# Nanobody design against a GIY-YIG nuclease family protein from Cyanophyceae

Target sequence: MKSGIFAVVNIGRLRLYVGEPCRIKERWSPILAQLEGGQCRHAALQMEWNKYEGNRKVTFHTASDLKKETTLIRYKQLLKDLQTT

Starting nanobody, numbered sequentially along the chain: QVQLVETGGGLVQAGGSLRLSCVASGGTSSISFTGWFRQAPGKERDFVAGIDSRYGTTYYQDSVKGRFTISRDNAKNTVYLQMNSLKPEDTAVYYCKATLLRRSGPYTLTSVWGRGTLVTVSS

All structures and binding outcomes here are computed predictions, not measurements.

## The CDR loops along the target's helix and strand

The predicted affinity of the D52→A mutant comes out even with that of the parent, the starting nanobody. In CDR2, D52 rests against target S29, which alanine only grazes, while binder Q61 gains a hydrogen bond to the backbone of target G37. The aspartate appears dispensable, and the parent stays.

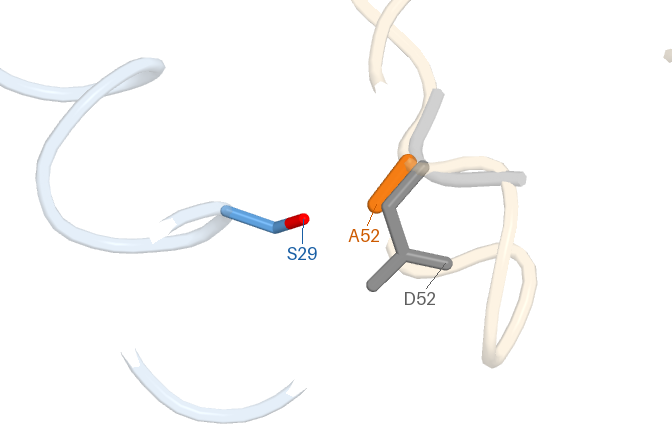
D52→A beside target S29, with the old side chain in gray, the new one in orange and target residues in blue. These views use one predicted model apiece and draw its polar contacts as dashes; the text goes by what most predictions agree on, which may be fewer bonds.

Under T108→G, predicted affinity holds steady. This CDR3 threonine only brushes target R56 and K57, and glycine makes no lasting contact. The backbone hydrogen bonds from binder Y107 to target V58 and from binder L109 to target R56 also disappear, so the contacts do not explain the even result. The change is not kept.

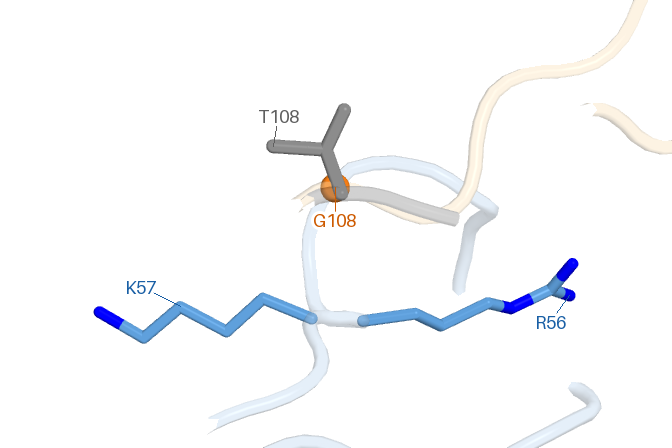
T108→G near target R56 and K57.

Modelling F33→I shows it hurting binding. In CDR1, F33 lies against L32 and A33 of the target helix, whereas the isoleucine mutant cannot be placed on the target with confidence. A broad, flat ring may cover this nonpolar patch better than a branched chain, though there are no reliable new contacts to check that against. F33 stays.

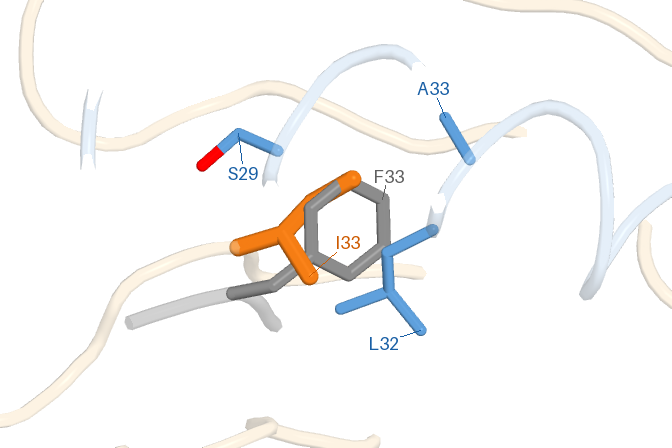
F33→I with target S29, L32 and A33.

The S104→L mutant is predicted to bind about as well as the parent. Neither side chain at this CDR3 position stays in touch with the target, so the extra hydrophobic surface presumably has nothing to bury against. Serine is retained.

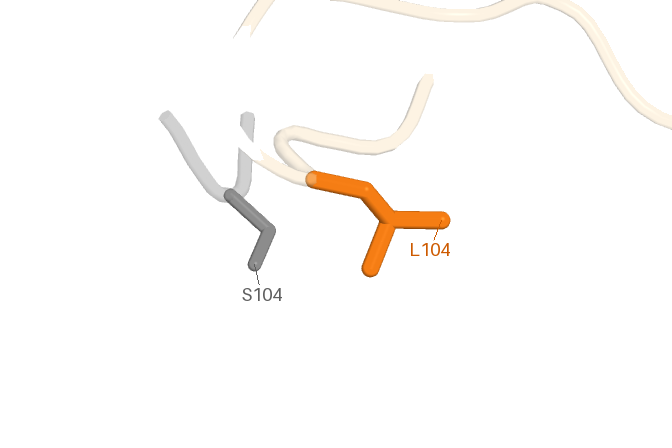
S104→L, with no target residue close enough to be drawn.

## The surfaces around target K25, L32 and W28

When R54→V/T99→V is applied, the model expects binding to strengthen. In CDR2, R54 lies against target K25, and valine reaches target E26 and S29 as well. In CDR3, V99 keeps the threonine's contact with target L32 and adds E36. Binder S29 and S32 gain backbone hydrogen bonds to target K25 and S29 respectively, while binder F37 leaves target E36 and binder Y59 leaves target P30.

Removing a positive charge beside a lysine could help, as could replacing a hydroxyl with a methyl beside a leucine, but neither change is tested alone. This mutant becomes the parent.

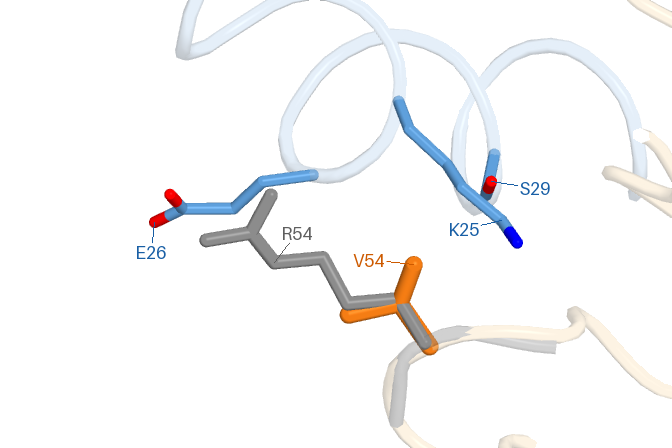
R54→V near target K25, E26 and S29, with the old binder laid onto the new pose.

The computed affinity of the L109→I mutant comes out far ahead of the parent's. Leucine at this CDR3 position contacts target W28 and R56. Isoleucine keeps both, reaches target V9 and makes a backbone hydrogen bond to R56. Binder Y107 also picks up target I24, although a few CDR2 contacts are lost. Branching at the β-carbon favors an extended backbone and may fit this hydrophobic site beside the target strand more closely. I109 is carried forward.

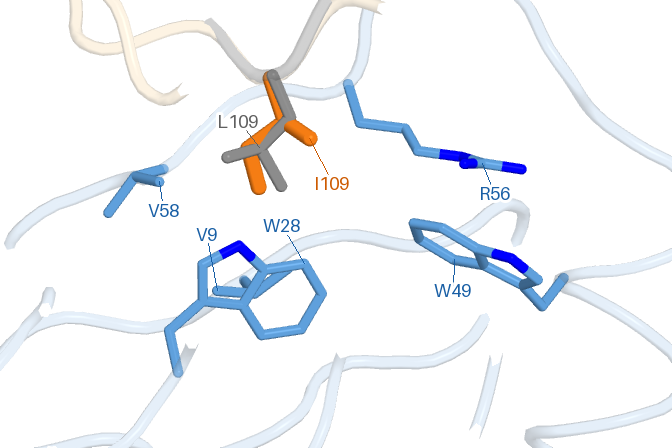
L109→I among target V9, W28, W49, R56 and V58.

## CDR2 and its neighbors on the target helix

Under Y59→W, predicted affinity goes down. The CDR2 tyrosine sits against target A33 and Q34, and tryptophan keeps both while adding Q39. The contacts do not explain the loss, though the larger ring may be awkward to accommodate. The parent keeps Y59.

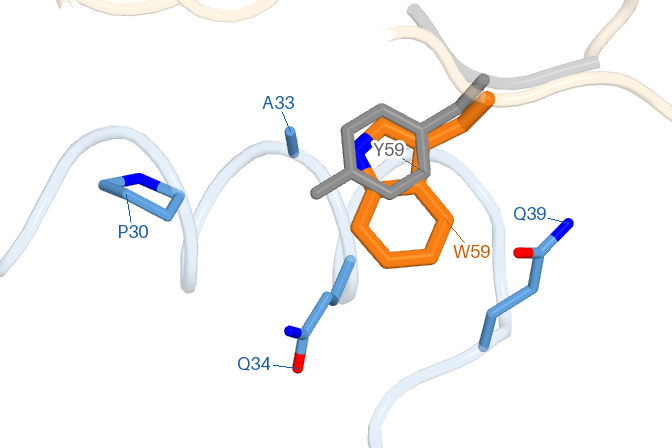
Y59→W with target P30, A33, Q34 and Q39.

In the model, D52→L/Y55→S/Y59→F neither helps nor hurts binding. Within CDR2, L52 still meets target S29, S55 gives up the tyrosine's contacts with target E26 and P30, and F59 holds target A33 but not Q34. The backbone hydrogen bonds from binder S29 and S32 are lost too. These contacts may be expendable, or the changes may offset one another. None is kept.

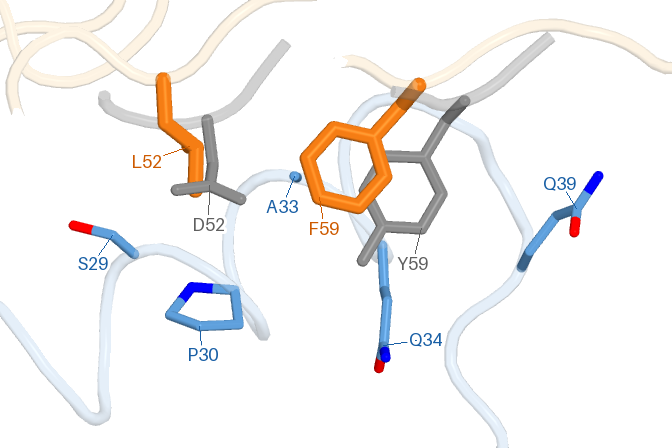
Y59→F and D52→L with target S29, P30, A33, Q34 and Q39.

The F33→Y/D52→N/I109→V mutant is predicted to bind far worse. Y33 preserves the ring's contacts with target L32, A33 and E36, while N52 only skims target S29 and P30. V109 retains target W28 and the backbone bond to R56 but falls short of V9, and binder Y60 loses its backbone hydrogen bond to target Q39. An underfilled site at 109 is a plausible cause, as is a poorly placed hydroxyl at 33, but the effects cannot be separated. The parent stays.

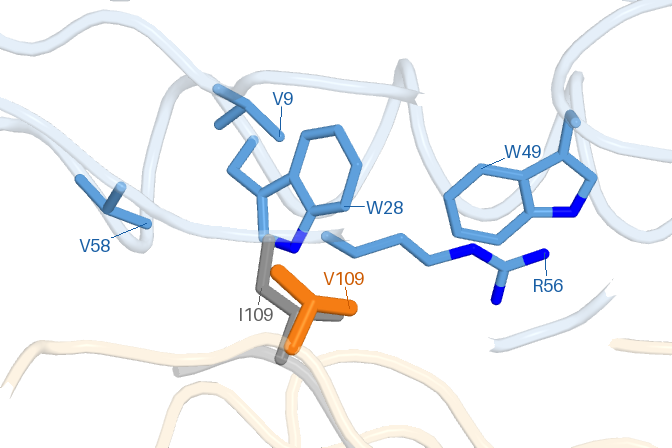
I109→V among target V9, W28, W49, R56 and V58.

When Y55→G is applied, binding is expected to weaken. The CDR2 ring covers target E26 and P30, and glycine leaves them bare. Binder L101 and Y107 also come away from target I24. Serine loses the same ring contacts in the earlier triple mutant at no net cost, so either its companion changes compensate or glycine's flexibility is part of the problem. Y55 is retained.

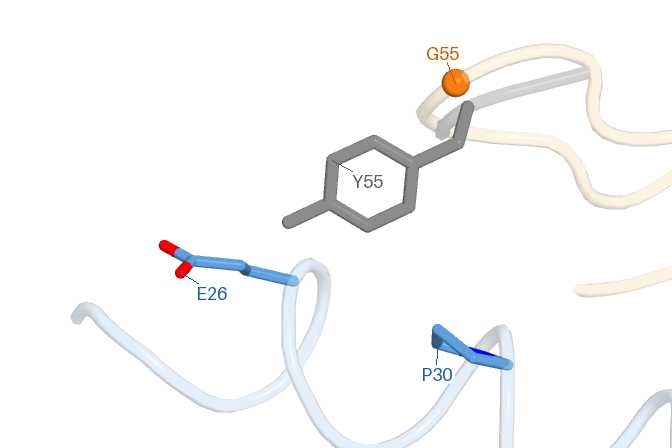
Y55→G with target E26 and P30.

The predicted affinity of the S32→L/D52→E/T108→E mutant comes out ahead of the parent's. In CDR1, binder L32 keeps the backbone hydrogen bond to target S29 and adds side-chain contact with target K25 and L32. The longer E52 hydrogen-bonds to target S29 and reaches A33. E108, like threonine, only brushes target R56 and K57, though its charge may suit them.

Fuller coverage of the helix may outweigh the loss of contacts with target I24 and of binder S29's bond to target K25, but no single change can take the credit. All three enter the parent.

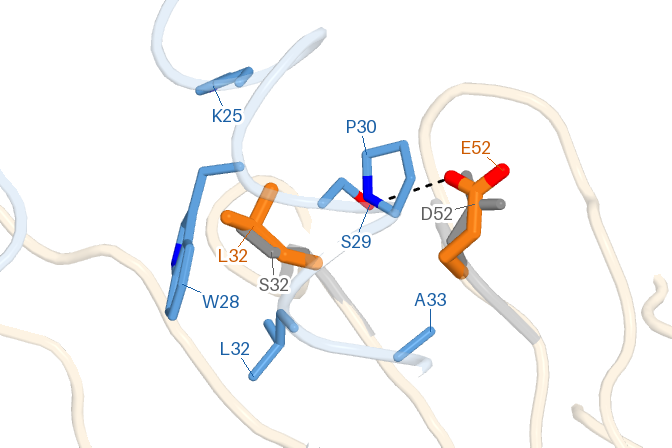
S32→L and D52→E with target K25, W28, S29, P30, L32 and A33.

## CDR3 on the target strand and CDR2 near target K25

Under Y107→F, computed affinity holds steady. Both rings at this CDR3 position lie against target V58 and F60, and the backbone hydrogen bond to V58 persists. The hydroxyl therefore seems to contribute little. The parent keeps tyrosine.

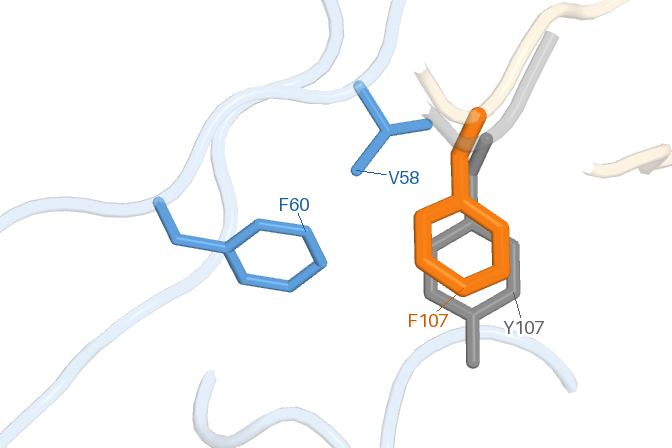
Y107→F against target V58 and F60.

Modelling I109→Q shows it hurting binding. Glutamine keeps the backbone bond to target R56, hydrogen-bonds to W28 and touches target L32, but it gives up isoleucine's side-chain contacts with V9, R56 and V58. A new polar bond apparently does not repay the lost hydrophobic fit. I109 stays.

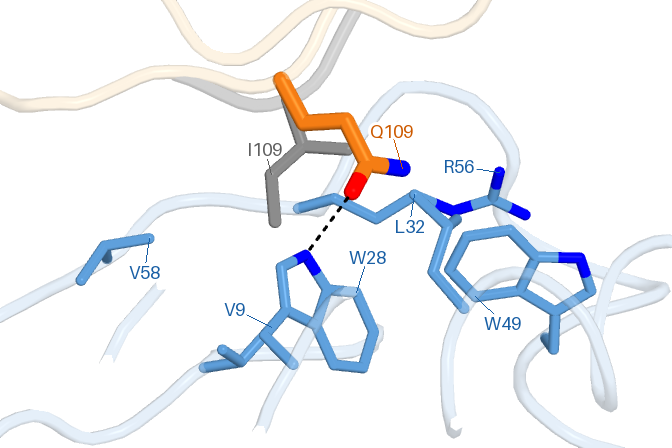
I109→Q among target V9, W28, L32, W49, R56 and V58.

The V54→F mutant is predicted to bind better. Valine contacts target K25, E26 and S29, while phenylalanine meets just K25 and E26. Binder Y55 gains a hydrogen bond to target E26, and binder S29 regains its backbone bond to K25, although binder L32 and E52 lose their hydrogen bonds to target S29. The ring may offer a broader surface to the aliphatic parts of the lysine and glutamate. F54 is carried forward.

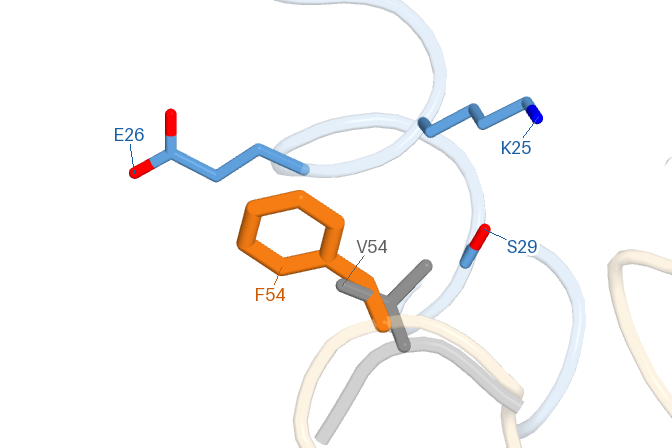
V54→F with target K25, E26 and S29.

When I109→D is applied, predicted binding weakens. Aspartate loses the contacts with target V9, W28 and V58 and the backbone bond to R56, which it now only grazes. Even with an arginine nearby, a short, charged side chain seems ill suited to this nonpolar site. The change is dropped.

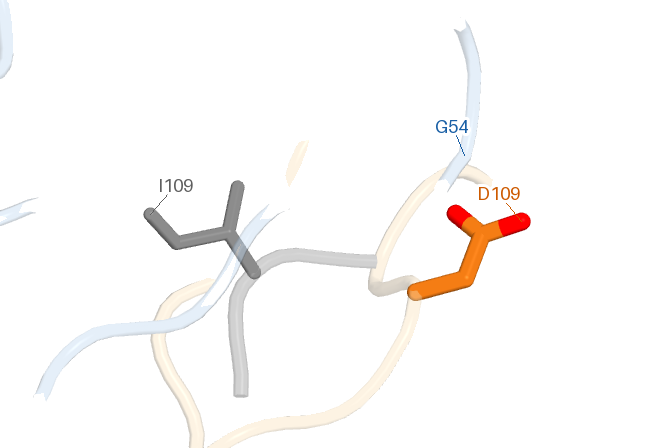
I109→D near target G54, with the old binder laid onto the new pose.

The computed affinity of the I109→R mutant comes out behind the parent's. Arginine keeps none of isoleucine's contacts and forms no stable ones of its own. Binder Y107 also loses target F60 and its backbone bond to V58. A long, positive side chain beside target R56 probably cannot settle into the site, pulling neighboring CDR3 residues off the strand. The parent is unchanged.

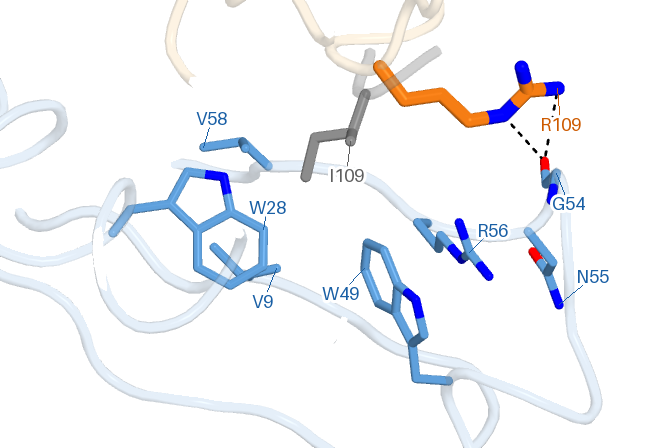
I109→R with target V9, W28, W49, G54, N55, R56 and V58.

## The complete interface

The best design is the V54→F mutant, which differs from the start by S32→L/D52→E/R54→F/T99→V/T108→E/L109→I. It is predicted to bind far better than the starting nanobody, and its modelled interface is confident.

Final sequence: QVQLVETGGGLVQAGGSLRLSCVASGGTSSILFTGWFRQAPGKERDFVAGIESFYGTTYYQDSVKGRFTISRDNAKNTVYLQMNSLKPEDTAVYYCKAVLLRRSGPYEITSVWGRGTLVTVSS

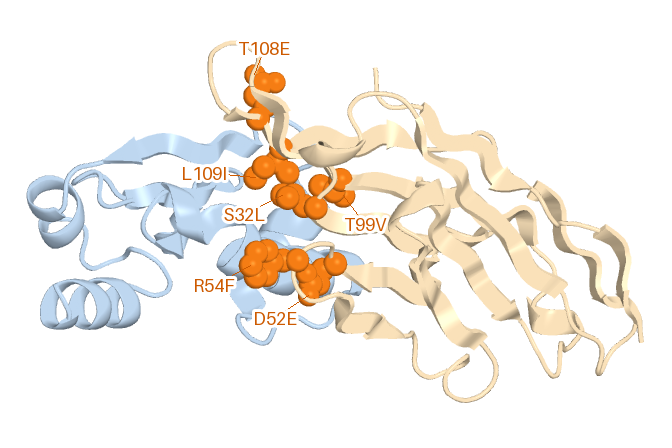
The final complex, with the target in pale blue, the binder in pale orange and side chains that differ from the start as orange spheres.

The predictions favor a binder that joins the target's strand through CDR3 while covering the nearby helix with nonpolar side chains. The clearest preference is at binder position 109, where isoleucine fits against target V9, W28, R56 and V58 and bonds to R56 through the backbone. Leucine, glutamine, aspartate and arginine all fare worse there, and valine appears only in a combination that fares far worse. At 107, either tyrosine or phenylalanine serves beside target F60.

Along the helix, the predictions favor binder F33 over target L32 and A33, F54 against target K25 and E26, and tyrosines at 55 and 59. Binder L32, E52, V99 and E108 are supported only as parts of combined changes. Binder F47 against target E36 and G37, and the salt bridge from binder K97 to E36, are present in both the starting and final designs but are never varied.

The modelled results argue against polar or charged side chains at 109, isoleucine at 33, glycine at 55 and tryptophan at 59. Adding hydrophobic bulk at 104, which does not reach the target, brings no predicted gain.